# A nanobody interface with an F5/8 type C domain

The target is an F5/8 type C domain-containing protein from Myida, and the sequence shown may represent a single domain of it.

Target sequence: MYDLAGKGGGASIVLATSNDQRHPPENMLDGSDDTFWSSTGLFPQEFILSFGNTADVQKVSITGYNIRHLQIEKSTSPDASSFEPVTEKDIPQTDGQLQVQDIDVRTKASYLRFVVDAGYDHFIAIYKLNVSGNA

Starting nanobody: QVQLQESGGGLVQAGGSLRLSCAASGNERRIALMGWYRQAPGKEREFVAAILDSGGTSYADSVKGRFTISRDNAKNTVYLQMNSLKPEDTAVYYCASIPSQYWGQGTQVTVSS

Computed backbone of the complex, before any changes:
Amino acid sequence: MYDLAGKGGGASIVLATSNDQRHPPENMLDGSDDTFWSSTGLFPQEFILSFGNTADVQKVSITGYNIRHLQIEKSTSPDASSFEPVTEKDIPQTDGQLQVQDIDVRTKASYLRFVVDAGYDHFIAIYKLNVSGNA
Amino acid sequence: QVQLQESGGGLVQAGGSLRLSCAASGNERRIALMGWYRQAPGKEREFVAAILDSGGTSYADSVKGRFTISRDNAKNTVYLQMNSLKPEDTAVYYCASIPSQYWGQGTQVTVSS
């Protein structure tokens, strides 16, 4: 069992709907508790994580801020297309503190697509994304 | 190391206004996400408002429409404009970085009826 999104792995963010230079999507994968990707516009906000190959995904752990509703989709296509739903989660409000959510995602995937379609206020942030599984 | 210093608290009558400031020092980088929290005697600390360095804001429901958070990135300072103050707003107000949780010493706000 490995963190498929961990430092030194082949994982990357291949698409994101917000790209503020101060808070780029790569901050979700750098292992830092002090960096984050943030939204710069209206919901929905989404990003696509690539594993570089097809992996057996078991769990996603997300450390975020102001996220209310999250959908996760997967694809095994070579070009990050034909996404299928996997799960969705209502994330509890944490009174101005970071949210830590573990989500069972038991699927084969070359890509995961994350869609945040609702927040608790005008912006969200995602500090870390960890994905446990086997490559 | 980041140091946070609040100012602007005091005694004010209900319906009045106060403006709190939180100056950050000891870090060459701008603190990206800053917040205000408050703690009344005998109660748990509660969230008031937060602001991104890009200007995005978040408010507790109890203060929406009455409080406005803002920042001056050049001065590395965050402000809380508190209007239409109520006795229930009486508390020690703290600024904090999120998530690193660097905290100021707090500034007392007392709202008399």

The site combines the target's strand residues F36, Y65 and Y127 with loops bearing R22 and H23, N66, D95 to L98, and D121 to F123. It thus offers aromatic surfaces alongside charged and polar groups. Numbering is sequential along each chain and follows no antibody scheme.

All structures and binding effects described here are computed rather than measured. Each round makes a mutation in the working design, the highest-ranked nanobody up to that point.

## CDR2 and CDR1 around H23, D121 and F123

The first round makes D53Q in CDR2. The aspartate lies against target H23 and hydrogen-bonds to it, while its backbone bonds to target R22. Predicted affinity decreases sharply, and D53 stays. The variant cannot be placed reliably, but a short, negative side chain plausibly suits this arginine- and histidine-bearing loop better than a longer, neutral amide.

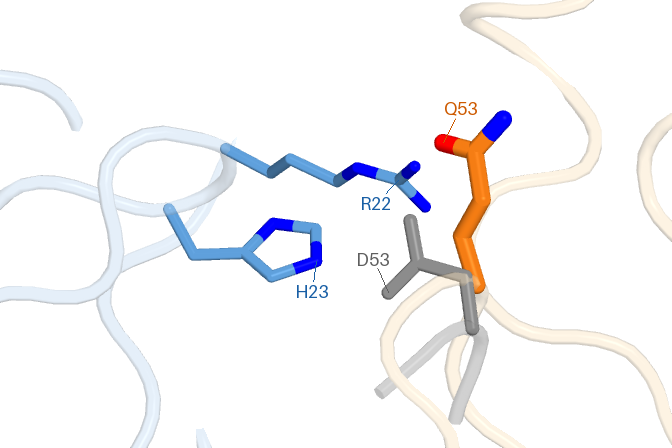
D53Q beside target R22 and H23, with the old side chain in gray, the new one in orange and target residues in blue. Here and below, any dashes link polar atoms that lie close in one sampled model; only those that persist from model to model count as bonds in the text.

S58R replaces a CDR2 serine that hydrogen-bonds to target N66 and D121 and rests against the latter. The variant ranks lower and is set aside, its binding geometry uncertain. Although arginine could in principle pair with D121, its bulk or positive charge may be unsuitable here.

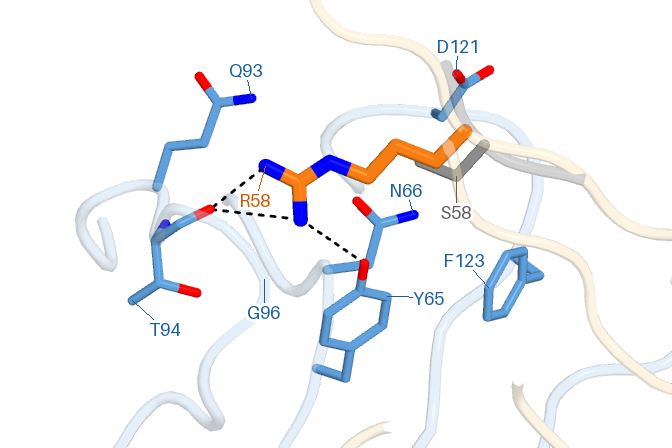
S58R with nearby target residues, including Y65, N66, D121 and F123.

In CDR1, L33I alters a leucine that contacts the rings of target Y65 and F123. The predicted effect is negative, so leucine remains. No dependable model of the complex emerges. Because the two isomers are similarly hydrophobic, shape is the likely cause: isoleucine branches closer to the backbone.

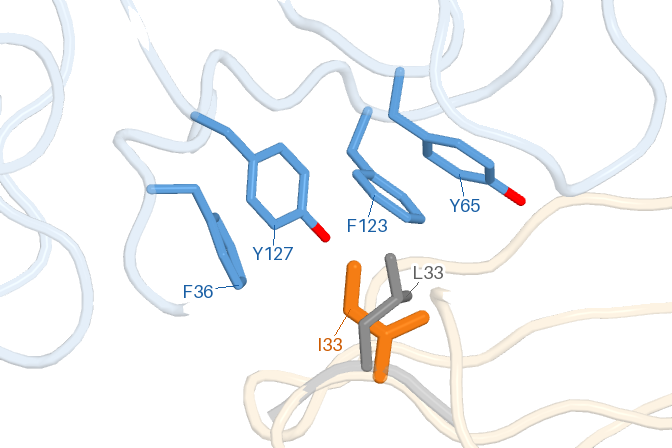
L33I among target F36, Y65, F123 and Y127.

T57G removes a CDR2 side chain that only grazes target D121, H122 and F123. Predicted affinity decreases, and the mutation is dropped. The variant's placement is unresolved, and such light contacts explain little, though glycine may leave this stretch of backbone too flexible.

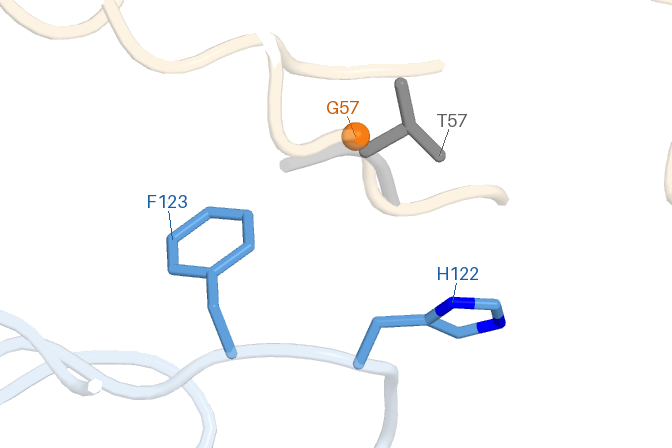
T57G next to target H122 and F123.

L33Q returns to the CDR1 leucine lying against target Y65 and F123. This variant ranks far lower than the working design and yields no trustworthy pose. A polar amide is probably a poor partner for these rings. Together with L33I, the result suggests that both hydrophobicity and shape matter.

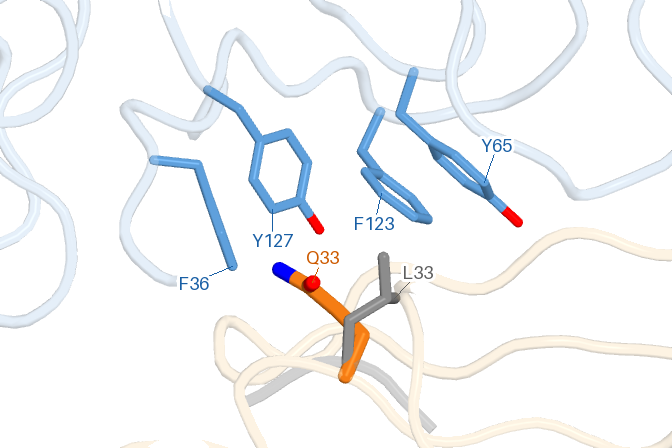
L33Q laid onto the earlier design's pose, with target F36, Y65, F123 and Y127.

## CDR3 near Y127 and Q97

I98P changes a CDR3 isoleucine that touches target Y65 and makes a backbone hydrogen bond to target Y127. The predicted effect is strongly negative, and I98 is retained. The new contacts are uncertain. Proline lacks a backbone amide hydrogen and restricts the chain's angles, either of which could disrupt the bond to Y127.

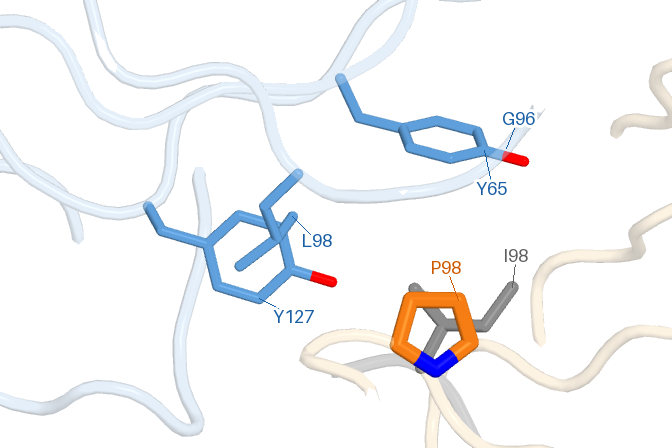
I98P with target Y65, G96, L98 and Y127.

Further along CDR3, S100L replaces a serine that has no persistent contact with the target. Predicted affinity is essentially unchanged, so the working design keeps serine. The leucine reaches target Q97, and binder L33 gains contact with target F36, but this extra packing appears to bring little net benefit.

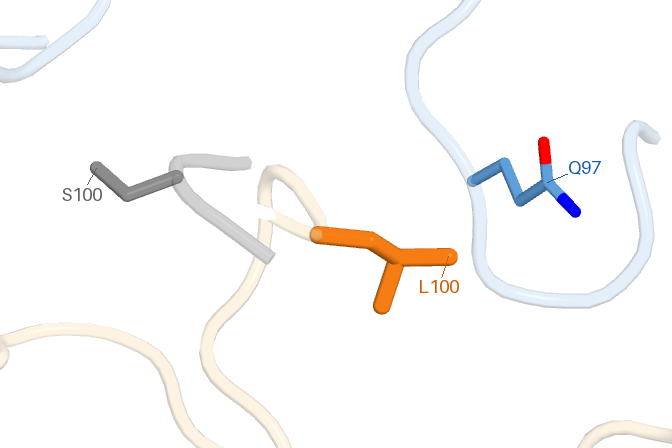
S100L near target Q97, with the old binder laid onto the new pose.

## CDR2 against F36, F123 and D121

L52F puts an aromatic ring in place of the CDR2 leucine that sits against target F36 and F123. Predicted affinity decreases steeply, and the mutation is discarded. With no reliable structure for the variant, one can only infer that the larger, rigid ring fails to fit the space leucine occupies.

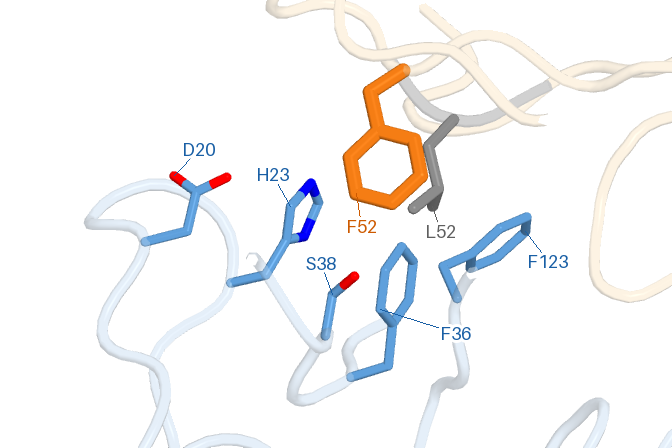
L52F among target D20, H23, F36, S38 and F123.

The next round, L52N, offers the same two target phenylalanines a polar side chain of roughly leucine's shape. It ranks far lower, and L52 stays. The binding mode is again unclear, but burying an amide against these rings would probably cost hydration without replacing the hydrophobic contact.

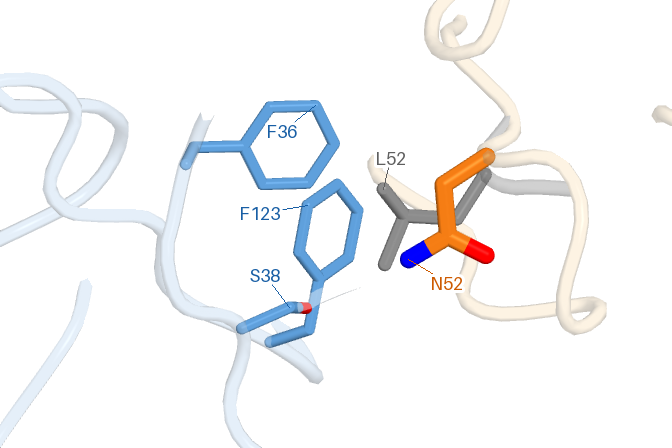
L52N beside target F36, S38 and F123.

Y59F removes the hydroxyl from a CDR2 tyrosine whose backbone hydrogen-bonds to target D121. The predicted effect is about neutral, and the mutation is not carried forward. The backbone bond survives, although binder S58 loses its own hydrogen bond to D121. The tyrosine hydroxyl seems dispensable, as expected for a contact made through the main chain.

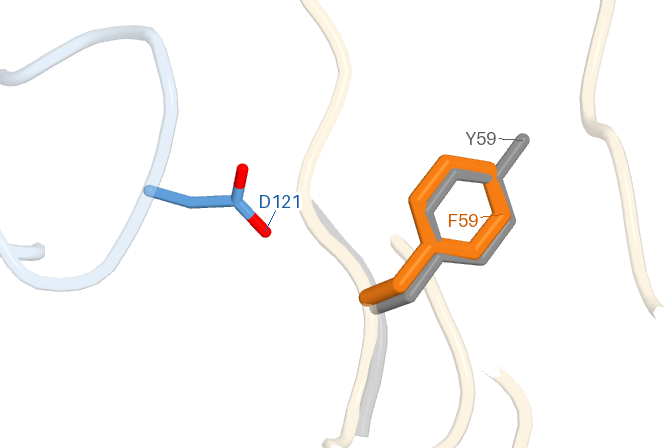
Y59F next to target D121.

## CDR3 near L98 and CDR2 around H23

P99G replaces the CDR3 proline that rests on target L98 and Y127. Predicted affinity increases, and the variant becomes the working design. Glycine merely brushes those residues, but CDR1 gains contacts: binder R29 meets target T35, while binder R30 escapes the like charge of target R22 and forms a salt bridge with target D34. Removing the proline ring may let the nanobody settle into a better electrostatic arrangement.

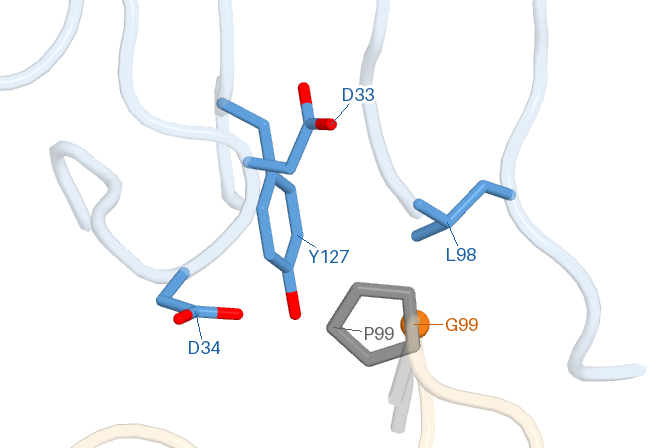
P99G with target D33, D34, L98 and Y127.

On this background, S54I enlarges a CDR2 serine in only faint contact with target D20 and R22. The variant ranks higher, so the working design now carries S54I/P99G. Isoleucine lies across target D20, R22 and H23, whose carbon atoms offer packing surface despite the residues' polarity. That gain apparently outweighs the loss of binder R29's contact with target T35 and of binder D53's backbone bond to target R22.

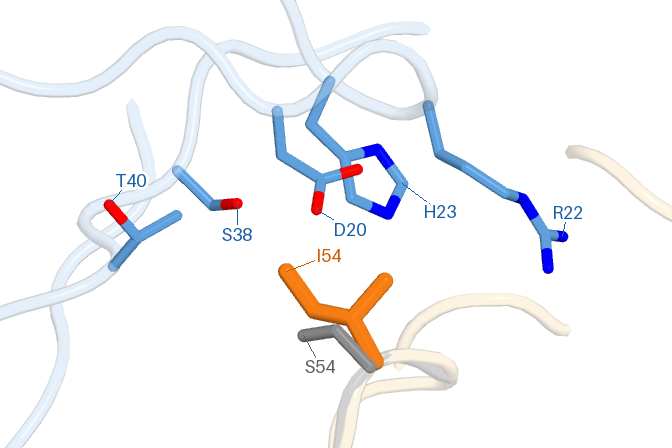
S54I among target D20, R22, H23, S38 and T40.

G99W installs tryptophan where the CDR3 glycine skims target L98 and Y127. The predicted effect is negative, and glycine is kept. Tryptophan contacts target D33, T63, L98 and Y127 and hydrogen-bonds to the D33 backbone, and binder R29 regains target T35. However, binder I98 loses its backbone bond to Y127, suggesting that the bulky ring gains its contacts by displacing CDR3.

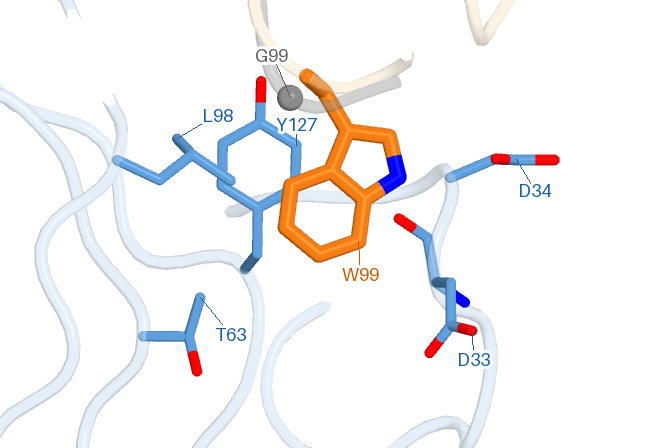
G99W with target D33, D34, T63, L98 and Y127.

L52Y revisits the CDR2 leucine that contacts target F36 and F123. Predicted affinity decreases greatly, leaving the working design as it is. The complex cannot be modelled with confidence, but phenylalanine, asparagine and tyrosine together point to a snug hydrophobic site that tolerates neither added bulk nor polarity.

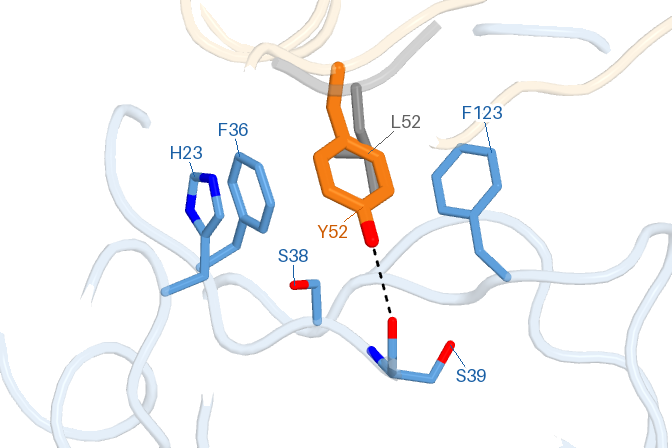
L52Y among target H23, F36, S38, S39 and F123.

I54N exchanges the CDR2 isoleucine spanning target D20, R22 and H23 for a short amide. The variant ranks lower and is not adopted. Asparagine hydrogen-bonds to D20, and binder R29 again meets target T35, but these gains seem not to repay the lost packing.

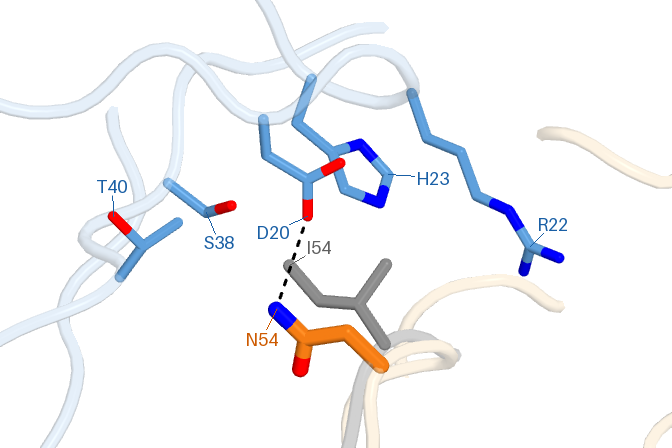
I54N beside target D20, R22, H23, S38 and T40.

I54Q places a longer amide where isoleucine covers that same target loop. Its predicted effect is negative, so I54 remains. Glutamine keeps contact with target D20 and R22 but not H23. Both amides therefore suggest a preference for a nonpolar side chain that also reaches the histidine.

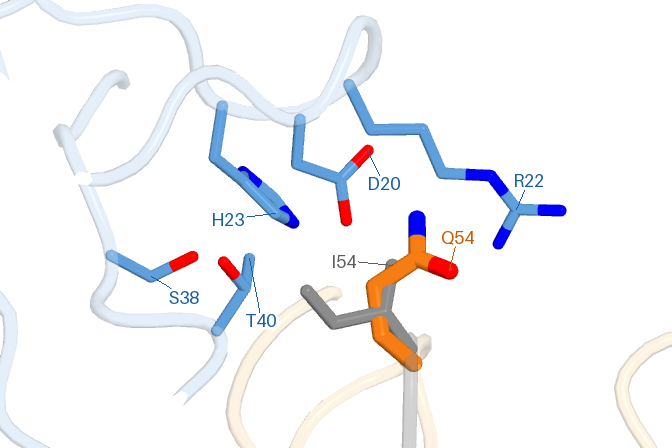
I54Q with target D20, R22, H23, S38 and T40.

## CDR2 beside D121

S58D introduces a carboxylate at a CDR2 serine that, in the current working design, simply rests against target D121. Predicted affinity increases, and the mutation is kept. The aspartate contacts target Y65 and D121 and hydrogen-bonds to Y65. Binder T57 also gains a backbone bond to target H122, and binder R29 recovers target T35. These gains presumably outweigh the repulsion from nearby D121. Given the earlier arginine result, a compact hydrogen-bond acceptor seems more useful here than a charge complementary to D121.

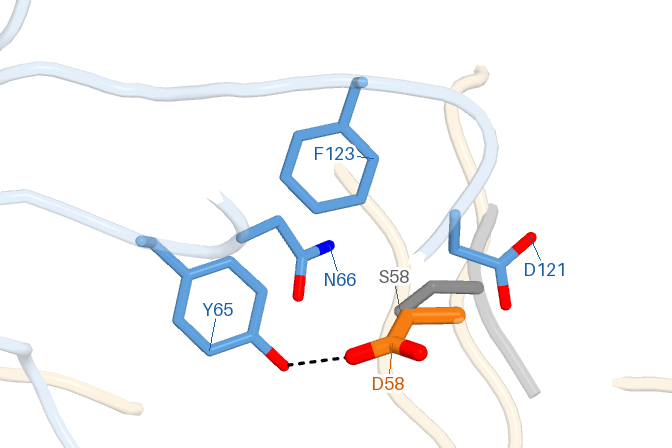
S58D among target Y65, N66, D121 and F123.

## The assembled interface

The best design overall is S54I/S58D/P99G. It ranks far higher than the starting nanobody, and its interface is predicted with confidence.

Final nanobody: QVQLQESGGGLVQAGGSLRLSCAASGNERRIALMGWYRQAPGKEREFVAAILDIGGTDYADSVKGRFTISRDNAKNTVYLQMNSLKPEDTAVYYCASIGSQYWGQGTQVTVSS

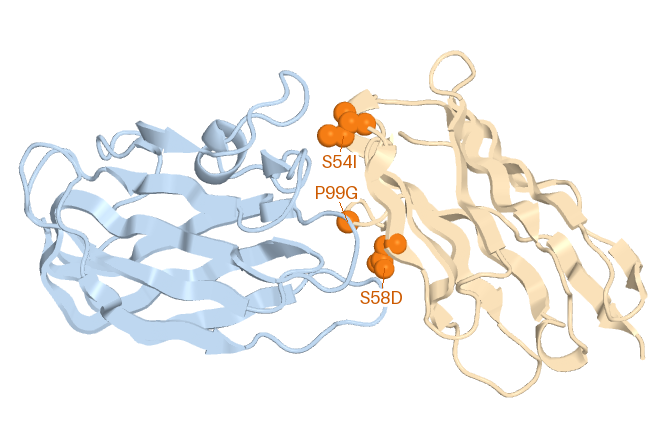
The whole final complex, with the target in pale blue, the binder in pale orange and the S54I/S58D/P99G side chains as orange spheres.

The predictions favor a binder whose CDR1 and CDR2 cover target F36 and F123 with aliphatic side chains, here A32, L33 and L52. Around this core, they favor aspartate at binder position 53 for target R22 and H23, a nonpolar isoleucine at 54 for target D20 and H23, and aspartate at 58 for target Y65. Glycine at 99 ranks highest of the residues tried there, perhaps because it lets binder R30 pair with target D34. The framework adds contacts that no round tests: binder Y37 and F47 meet the target's D95–G96 loop, and binder K64 forms a salt bridge with target D121.

The predictions weigh most heavily against aromatic or polar replacements for binder L52, glutamine at 33 or 53, and proline at 98, although I98 is not among the final model's contacts. They also disfavor isoleucine at 33, amides at 54, glycine at 57, arginine at 58 and tryptophan at 99. On this surface, predicted affinity appears to depend more on the fit of each side chain than on added contact or the charge of a single neighbor.